Reshaping a Two-Helix Minibinder for GrpE, One Mutant at a Time

Target, the protein GrpE from Actinomycetes: MTGPASGPRHPEEEPRVVIRDKRRIDPESGTLRGSGAEPGADQAHAGPGAGSPFPAGSPGQVPGDPNQAAQALHAELADPVAAVELEQARQEAAERTADLQRVTAEYANYRRRVDRDREQVVTAAKGSVIADLLPVLDDLDRAAAHGDLTGSFKAVADKLQGVLSKLGLEPVGAQGDVFDPAQHEAVQFETSAEVTEPTVSAVFRHGYRLGDRLVRPAVVVVTGPEHESPAAGETPAG
Starting binder, a minibinder of 79 residues: DDDDDLDDLEFFVDLLLFLLRLLAAMDSDSDGGGSGRARARLRRAIMDFMRRLMRKIFVVMAYRRRRQRRRDDDDDFHD

Here is the predicted structure of the unmutated complex.
Amino acid sequence: MTGPASGPRHPEEEPRVVIRDKRRIDPESGTLRGSGAEPGADQAHAGPGAGSPFPAGSPGQVPGDPNQAAQALHAELADPVAAVELEQARQEAAERTADLQRVTAEYANYRRRVDRDREQVVTAAKGSVIADLLPVLDDLDRAAAHGDLTGSFKAVADKLQGVLSKLGLEPVGAQGDVFDPAQHEAVQFETSAEVTEPTVSAVFRHGYRLGDRLVRPAVVVVTGPEHESPAAGETPAG
Amino acid sequence: DDDDDLDDLEFFVDLLLFLLRLLAAMDSDSDGGGSGRARARLRRAIMDFMRRLMRKIFVVMAYRRRRQRRRDDDDDFHD
Repeated sequence: MTGPASGPRHPEEEPRVVIRDKRRIDPESGTLRGSGAEPGADQAHAGPGAGSPFPAGSPGQVPGDPNQAAQALHAELADPVAAVELEQARQEAAERTADLQRVTAEYANYRRRVDRDREQVVTAAKGSVIADLLPVLDDLDRAAAHGDLTGSFKAVADKLQGVLSKLGLEPVGAQGDVFDPAQHEAVQFETSAEVTEPTVSAVFRHGYRLGDRLVRPAVVVVTGPEHESPAAGETPAG
Repeated sequence: DDDDDLDDLEFFVDLLLFLLRLLAAMDSDSDGGGSGRARARLRRAIMDFMRRLMRKIFVVMAYRRRRQRRRDDDDDFHD
């Protein structure tokens, strides 16, 4: 995000004054926006060293800093000993303002991490959408195999596959690939003296991978060497 | 942008719009030879997928509204 426009969306160390939810206090009337964001209210209450304006005296909304400082200021003006405590409260408020700025930056980092974790949930939903699309791609493959994918129909289908490829969807399973059980599901096995390792010899249905995640394996015919028996009874050296 | 969640919604909407173009291309190609049955099956598969895609778009939009509400609550908390 970072509008290079003069209003970065995430000023981590900037003032804590954030745009309030105008829907609760509707700014279309104009009255609440002026009163809610009025610096005069901040001047009246938070004159001592508040780096950011405190909200309009709401009790208990912030853990003890802005309302407590305002109440302490009132009490200290009524008592001569309170004048000394006011000076100490000013110093504590300044230190807490710096701490709040640091906590705000840490909160922004925490929120980015939470948003990244939730992006994984949304990415799983995208994977579900892609998985639902695969039967359509299978029908396109079938139409192509029967010679039915022609003309503007083929052009659009090719463009669809291009768009999906740019989004990270890659087909899995090509004739000649080395068989990999993590990516291929073998439904037919053959042997040949011409291969040295299990090899995909036909693809019945393409698999797909979205980025690093396998959406589904390919369904393939595997041709293996004639001496392929890694069964547990035969491998004492391993 | 700090809301790259819009990329997922854009992906779903772009896919939906592209599938609509695919349907239109299938309809404007009037060679109805031996491919008509395959096109009809494909059209139904596309329509069924588009219905499921609309449902998933709703899920993503609901997720975005929940994030927007939390951002509004943060404003209320500071104010």

GrpE helps the chaperone DnaK exchange its bound nucleotide. The binder lies mainly along target helices, over a surface that mixes greasy residues (Val129, Leu133, Val136, Phe153, Val156, Leu160) with charged ones (Lys126, Asp132, Asp139, Lys159). Every structure here is a model, and every verdict on binding comes from a score computed on that model, not from an experiment.

The binder has two helices joined by a loop. In the starting model, helix 1 set Phe11, Phe12, Leu15, Phe18, Leu22, Ala25 and Met26 against the target, with Asp8 in a salt bridge to the target's Lys126. Helix 2 added Leu42, Ile46, Phe49 and Leu53, while Arg52 and Lys56 formed salt bridges with the target's Asp132. Each mutant below was compared with the working design, meaning the best design so far, which at first was the starting binder.

The first mutant carried three mutations in helix 2: Ile46Phe, Phe49Ile and Arg67Lys. Ile46 had lain against the target's Val136, and Phe49 against Val129, Asp132 and Leu133; Arg67 had no lasting contact. Together the mutations were predicted to weaken binding sharply, so the working design stayed as it was. The model could not place this mutant reliably, so its new contacts are unknown. Swapping the bulk of two buried side chains may have spoiled the fit, but the three changes cannot be separated.

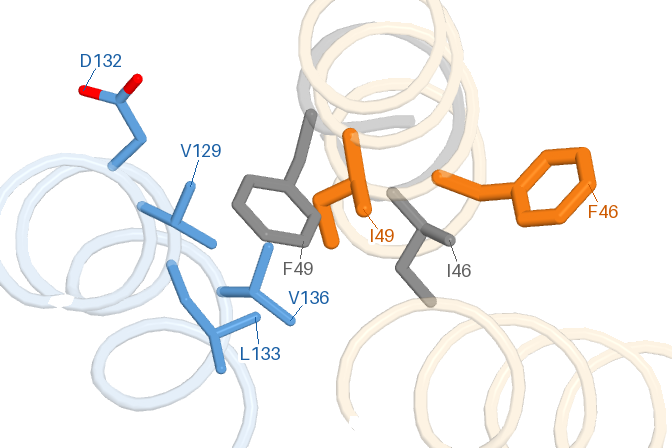
Close-up of Ile46Phe and Phe49Ile laid onto the earlier design's pose, with old side chains in gray, new ones in orange and the target's Val129, Asp132, Leu133 and Val136 in blue. Throughout, dashed lines are the polar contacts of just the one model drawn; the description keeps to bonds found in a majority of the models.

The next mutant changed the first residue, in the loose tail before helix 1: Asp1Trp. Asp1 had no lasting contact with the target. Predicted binding was unchanged, and the mutation was not carried forward. Trp1 found no steady partner either. The pose shifted, giving the binder's Asp5 contact with the target's Ala125 and Asp8 a hydrogen bond to Thr123, while Arg52 lost its salt bridge with Asp132. A large aromatic ring probably adds little where it has nothing to rest on.

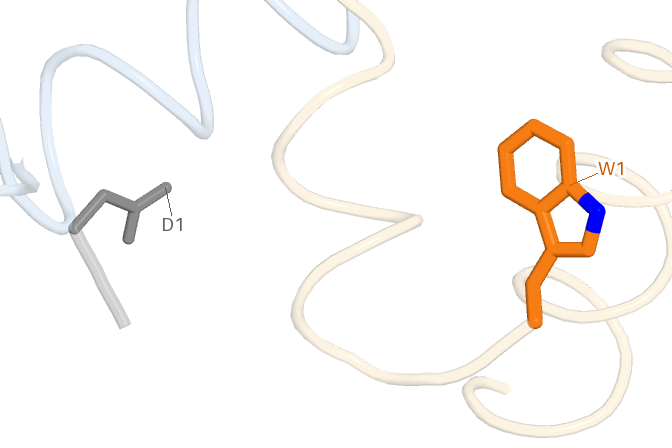
Close-up of Asp1Trp, with the old binder laid onto the new pose and no target residue close enough to be drawn.

Ile46Lys then tested position 46 of helix 2 alone, where isoleucine lay against the target's Val136. The mutation was predicted to diminish binding by a large margin, and the working design kept Ile46. No dependable pose emerged, so the fate of Lys46 cannot be read. A likely reason is that a charged side chain is a poor partner for greasy Val136.

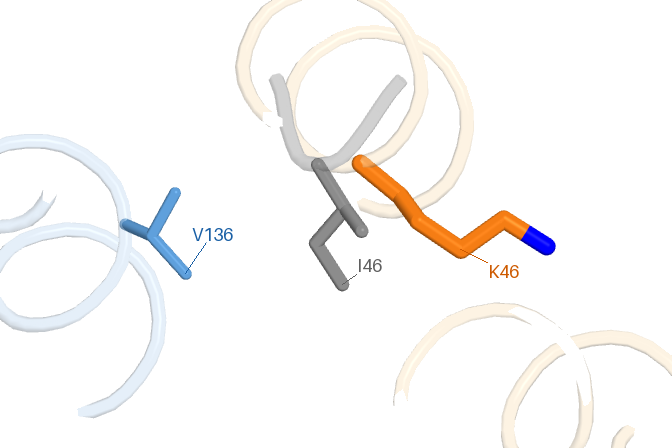
Close-up of Ile46Lys laid onto the earlier design's pose, with the target's Val136.

Met26Leu fell near the end of helix 1, where methionine rested against the target's Phe153. This mutation was predicted to strengthen binding, and it became part of the working design. Leu26 touched both Phe153 and Val156, though the binder as a whole also settled into a different pose. Leucine's compact greasy side chain seems to suit this patch, but the new pose may account for some of the gain.

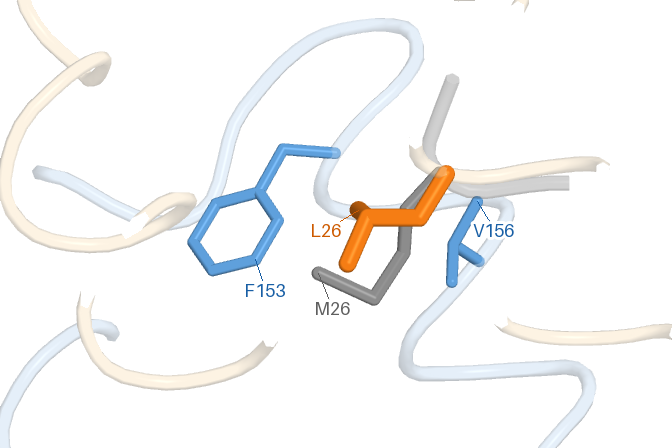
Close-up of Met26Leu, with the old binder laid onto the new pose and the target's Phe153 and Val156.

In that new pose, Leu15, midway along helix 1, made only slight contact with the target's Val129, Leu164 and Leu167. The next mutant carried Leu15Phe. Predicted binding was reduced, and leucine was kept. Phe15 did reach Leu133, Leu160 and Leu164, but the pose shifted: Asp8 lost its contacts with Thr123 and Lys126, and Phe11 lost Ile130. The larger ring probably gained its contacts at its neighbors' expense.

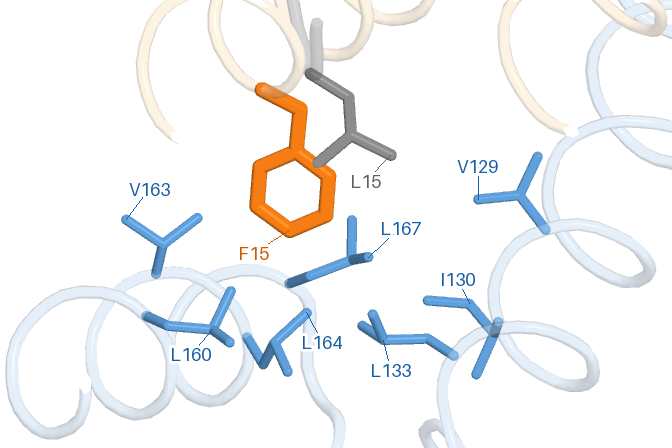
Close-up of Leu15Phe, with the target's Val129, Ile130, Leu133, Leu160, Val163, Leu164 and Leu167.

Another mutant combined Leu19Ala in helix 1 with Arg52Phe and Ile57Val in helix 2. Leu19 had grazed the target's Leu160, Arg52 had come only lightly near Asp132, and Ile57 had lain against Val103. The trio was predicted to weaken binding severely and was dropped. With no trustworthy pose, there are no new contacts to compare. Arg52Phe removes a positive charge near an acidic residue, which may have hurt, but any of the three could be responsible.

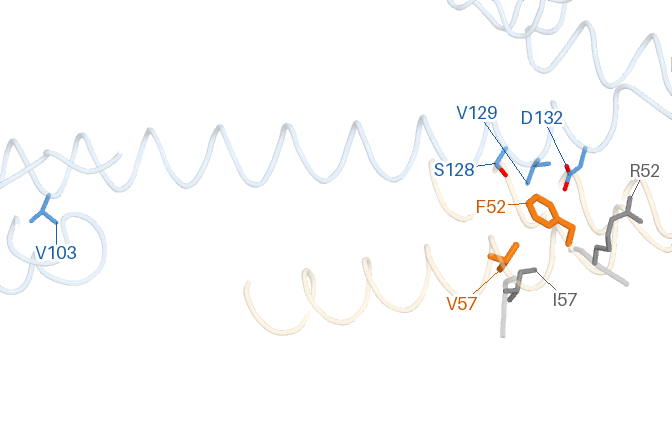
Close-up of Arg52Phe and Ile57Val, with the target's Val103, Ser128, Val129 and Asp132.

Phe58Leu was made further along helix 2, where phenylalanine lay against the target's Arg102 and Val103. Predicted binding was unchanged, so the working design kept Phe58. Leu58 held no steady contact, and after a shift in pose the binder's Arg65 also lost a salt bridge with the target's Glu106. That such losses cost nothing suggests this end of helix 2 contributes little to the predicted interface.

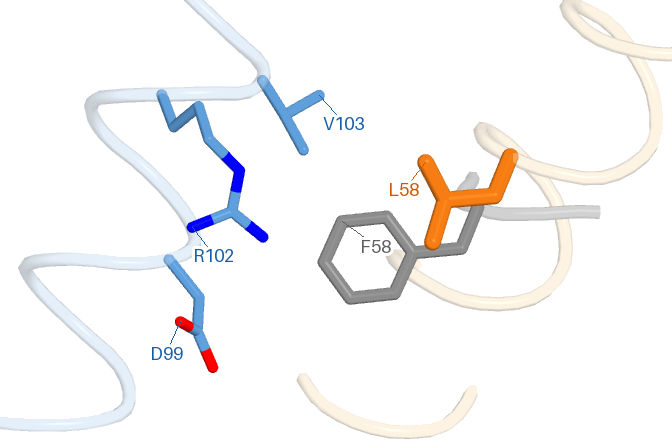
Close-up of Phe58Leu, with the target's Asp99, Arg102 and Val103.

Three mutations came next: Phe11Thr and Arg21His in helix 1, and Leu42Ile in helix 2. Phe11 had covered the target's Lys126, Ile130, Leu167 and Leu210; Arg21 had no steady partner; Leu42 had touched Leu140 and Phe153. Binding was predicted to be far weaker, and none of the three was kept. The model gave no reliable placement. Threonine is much smaller than phenylalanine and could not cover the same surface, a plausible cause, though not one this combination can prove.

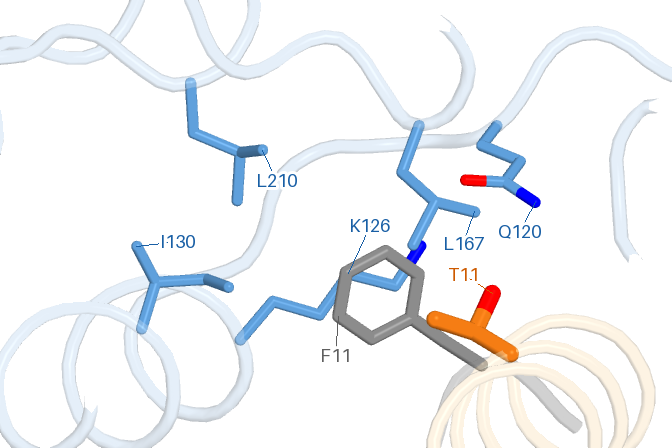
Close-up of Phe11Thr laid onto the earlier design's pose, with the target's Gln120, Lys126, Ile130, Leu167 and Leu210.

The following mutant altered helix 1 at three places: Asp7Phe, Asp8Phe and Leu17Glu. Asp7 had formed a salt bridge with the target's Arg118, Asp8 had a hydrogen bond to Thr123 and contact with Lys126, and Leu17 had just reached Thr104. These mutations were predicted to diminish binding greatly, and the working design went on without them. The resulting pose was too uncertain to interpret. Losing two negative charges that faced basic residues is one likely cause, with Leu17Glu a possible contributor.

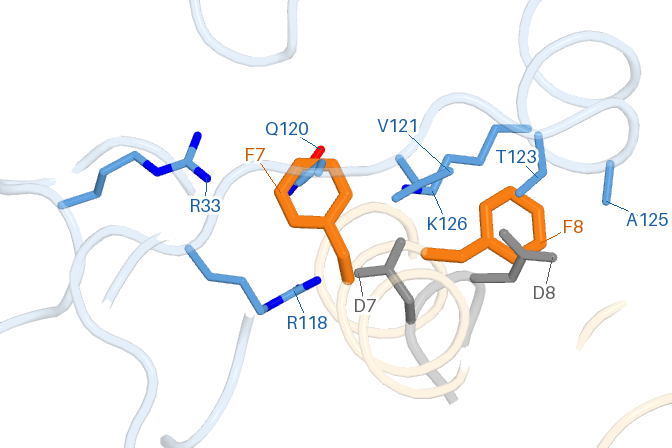
Close-up of Asp7Phe and Asp8Phe laid onto the earlier design's pose, with target residues including Arg118, Thr123, Ala125 and Lys126.

Leu15Ala, Leu17Met and Phe18Tyr were then made together in helix 1. Leu15 and Leu17 had made only light contacts, the first with the target's Val129, Leu164 and Leu167, the second with Thr104. Phe18 sat more firmly against Lys159, Leu160 and Val163. Predicted binding was much reduced, and all three were set aside. Again no pose could be trusted. Alanine offers less greasy surface than leucine, and tyrosine brings a polar group to a largely greasy spot; either might matter.

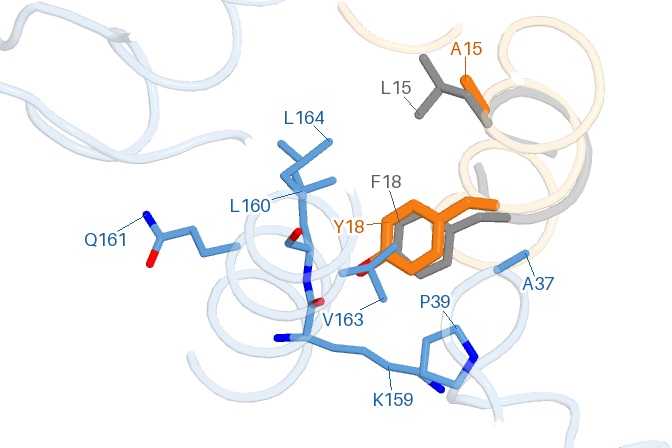
Close-up of Leu15Ala and Phe18Tyr laid onto the earlier design's pose, with target residues including Lys159, Leu160, Val163 and Leu164.

Helix 1 was changed again with Glu10Asp, Leu15His and Arg21Lys. Glu10 had lain against the target's Tyr107, Leu15 had its light contacts with Val129, Leu164 and Leu167, and Arg21 had no lasting partner. The mutant was predicted to bind far more weakly, so the working design was untouched. Its contacts could not be determined. Polar histidine among greasy residues is a reasonable suspect, but the three mutations were not tested apart.

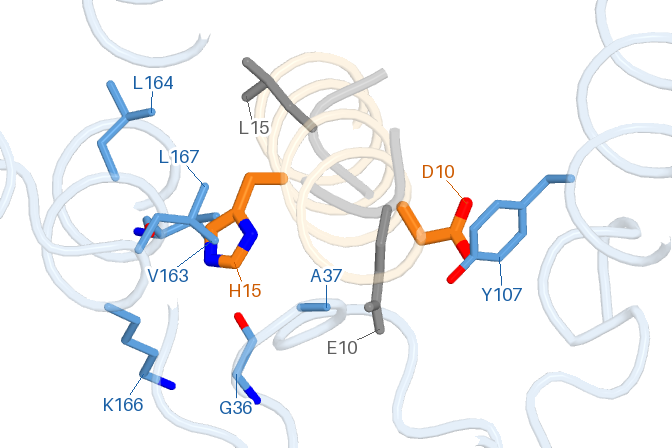
Close-up of Glu10Asp and Leu15His laid onto the earlier design's pose, with target residues including Tyr107, Val163, Leu164 and Leu167.

Asp4Ala lay at the start of helix 1, where aspartate had no steady contact with the target. The mutation was predicted to boost binding and was carried forward. Ala4 made no steady contact either. The one gain was distant: in the loop, the binder's Ser35 formed a hydrogen bond to the backbone of the target's Asp148. How a change at position 4 would bring that about is not explained by the contacts.

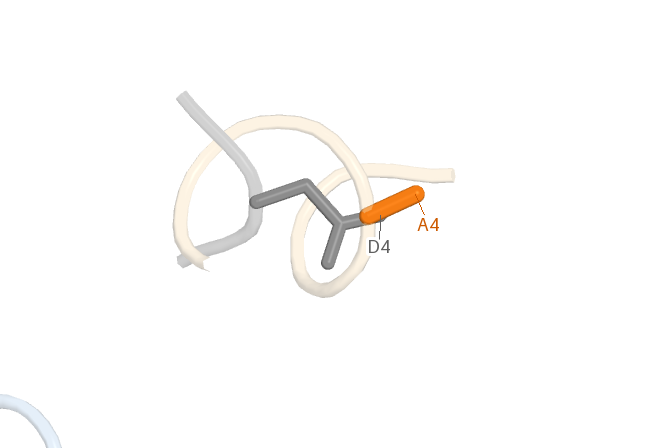
Close-up of Asp4Ala, with no target residue close enough to be drawn.

Leu20Gln, in helix 1, replaced a leucine that lay against the target's Leu100. Predicted binding was unchanged, and leucine was retained. Gln20 still touched Leu100. Elsewhere, the binder's Arg44 gained a salt bridge with the target's Glu92, while Met54 lost contact with Arg96 and Phe58 with Asp99. The gains and losses seem to have roughly balanced, and this position appears to tolerate a polar side chain.

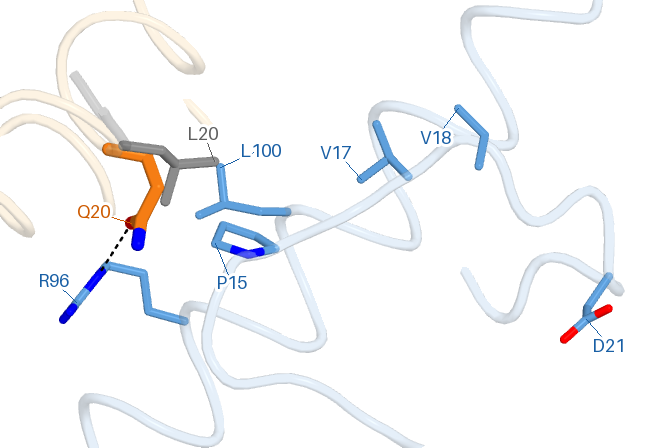
Close-up of Leu20Gln, with target residues including Val17, Val18, Arg96 and Leu100.

The next mutant joined Ser35Asp in the loop to Ala38Leu and Arg41Ser in helix 2. Ser35 had its hydrogen bond to the backbone of the target's Asp148 and also touched Phe153; Ala38 lay against Phe153; Arg41 sat near Arg142, an unfavorable pairing of like charges. The combination was predicted to weaken binding, and it was not adopted. Asp35 now faced Asp148 with the same charge, Leu38 had moved to Ala143, and Ser41 only brushed Asp139. The pose shifted, and Leu26 lost Val156. Repulsion between the two aspartates may have contributed, but the blame cannot be divided.

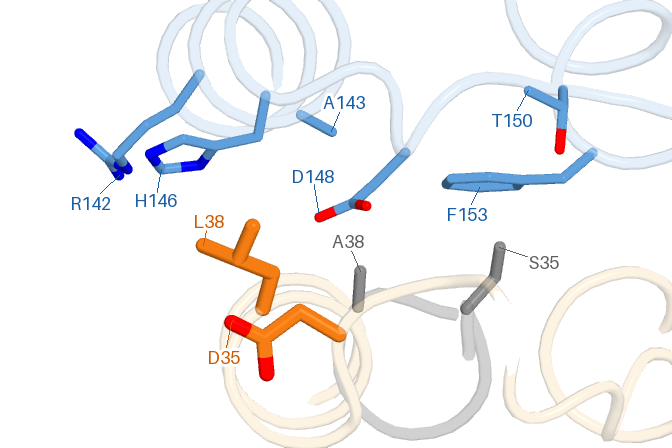
Close-up of Ser35Asp and Ala38Leu, with target residues including Arg142, Ala143, Asp148 and Phe153.

Leu26Asn returned to position 26 of helix 1, where leucine touched the target's Phe153 and Val156. Binding was predicted to fall steeply, and Leu26 stayed. Asn26 still met Phe153 but not Val156. The shifted pose gave Leu22 and Ala25 contacts with Phe153, yet took Leu16 and Leu20 away from Leu100. Polar asparagine is probably a poor match for this greasy patch.

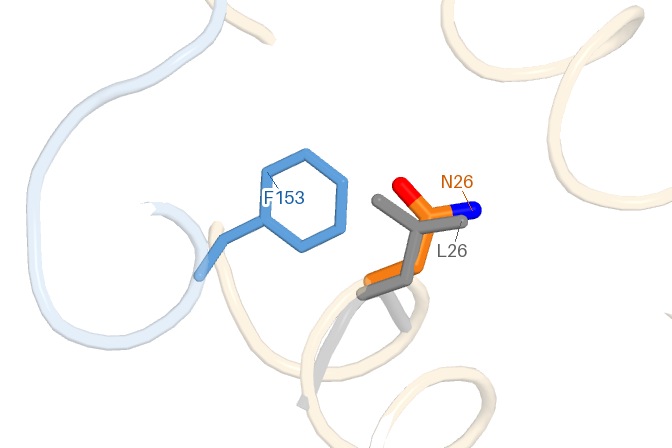
Close-up of Leu26Asn, with the old binder laid onto the new pose and the target's Phe153.

Leu19Trp changed a helix 1 leucine that only skimmed the target's Leu160. Predicted binding was reduced drastically, and leucine remained. No usable pose was found for Trp19. The likeliest explanation is size: tryptophan is far bulkier than leucine and may not fit here.

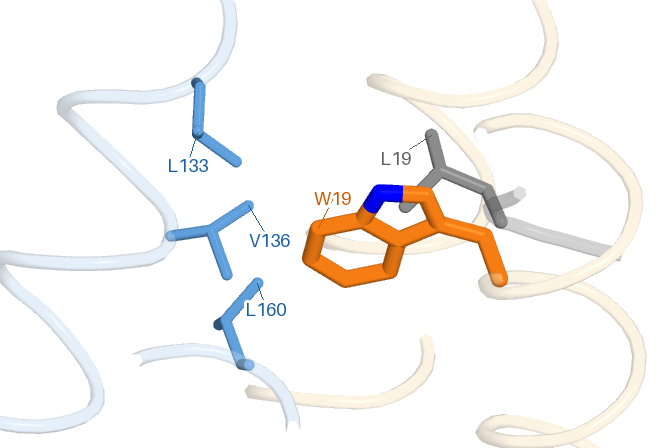
Close-up of Leu19Trp, with the target's Leu133, Val136 and Leu160.

The last mutant carried Asp7Glu and Phe18Leu in helix 1 and Gly34Met in the loop. Asp7 was by now in a salt bridge with the target's Lys126, Phe18 lay against Lys159, Leu160 and Val163, and Gly34 hardly met Asp148. The set was predicted to strengthen binding and entered the working design. Glu7 kept the salt bridge, Leu18 kept Lys159 and Leu160 but gave up Val163, and Met34 rested against Asp148. In the shifted pose, Asp8 also paired with Lys126 and Leu19 settled against Leu160, while Phe11 lost Ile130. The added salt bridge may have helped, but no single mutation can claim the gain.

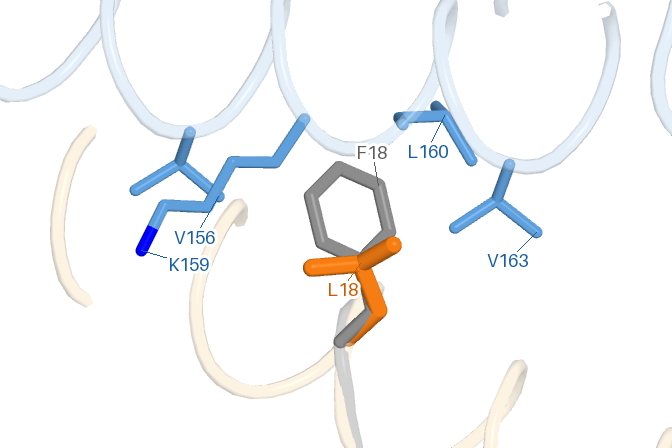
Close-up of Phe18Leu, with the old binder laid onto the new pose and the target's Val156, Lys159, Leu160 and Val163.

That mutant is the overall best, combining Asp4Ala, Asp7Glu, Phe18Leu, Met26Leu and Gly34Met. Its binding is predicted to be far stronger than the starting binder's.

Final binder: DDDADLEDLEFFVDLLLLLLRLLAALDSDSDGGMSGRARARLRRAIMDFMRRLMRKIFVVMAYRRRRQRRRDDDDDFHD

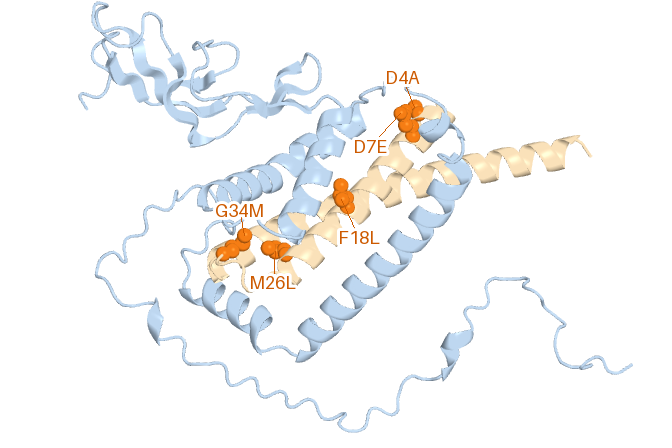
The whole final complex, with the target in pale blue, the binder in pale orange and the side chains that differ from the start as orange spheres.

What does this target want from a binder? The predictions favor a greasy stripe along both helices. On helix 1 it runs through Phe11, Phe12, Leu18, Leu19, Leu22, Ala25 and Leu26, facing target residues such as Leu160, Phe153 and Val156. On helix 2 it is formed by Leu42, Ile46, Phe49 and Leu53, facing Leu140, Val136, Leu133 and Val129. The clearest evidence comes from mutations made alone: position 26 favored leucine over methionine and rejected asparagine, and position 46 rejected lysine. Size matters as well, since phenylalanine at 15 and tryptophan at 19 were both predicted to hurt.

Charge belongs at the edges of that stripe. The predictions favor acidic residues at 7 and 8, near the target's Lys126, and basic ones at 41 and 56, near Asp139 and Ser128. An acidic residue at 35 is best avoided, as it would face Asp148, though it was tried only alongside other changes. The preferences for leucine at 18 and methionine at 34 are equally tentative, because those mutations arrived together. Positions 1, 20 and 58 tolerated the single changes tried there, so they look like freer places to vary.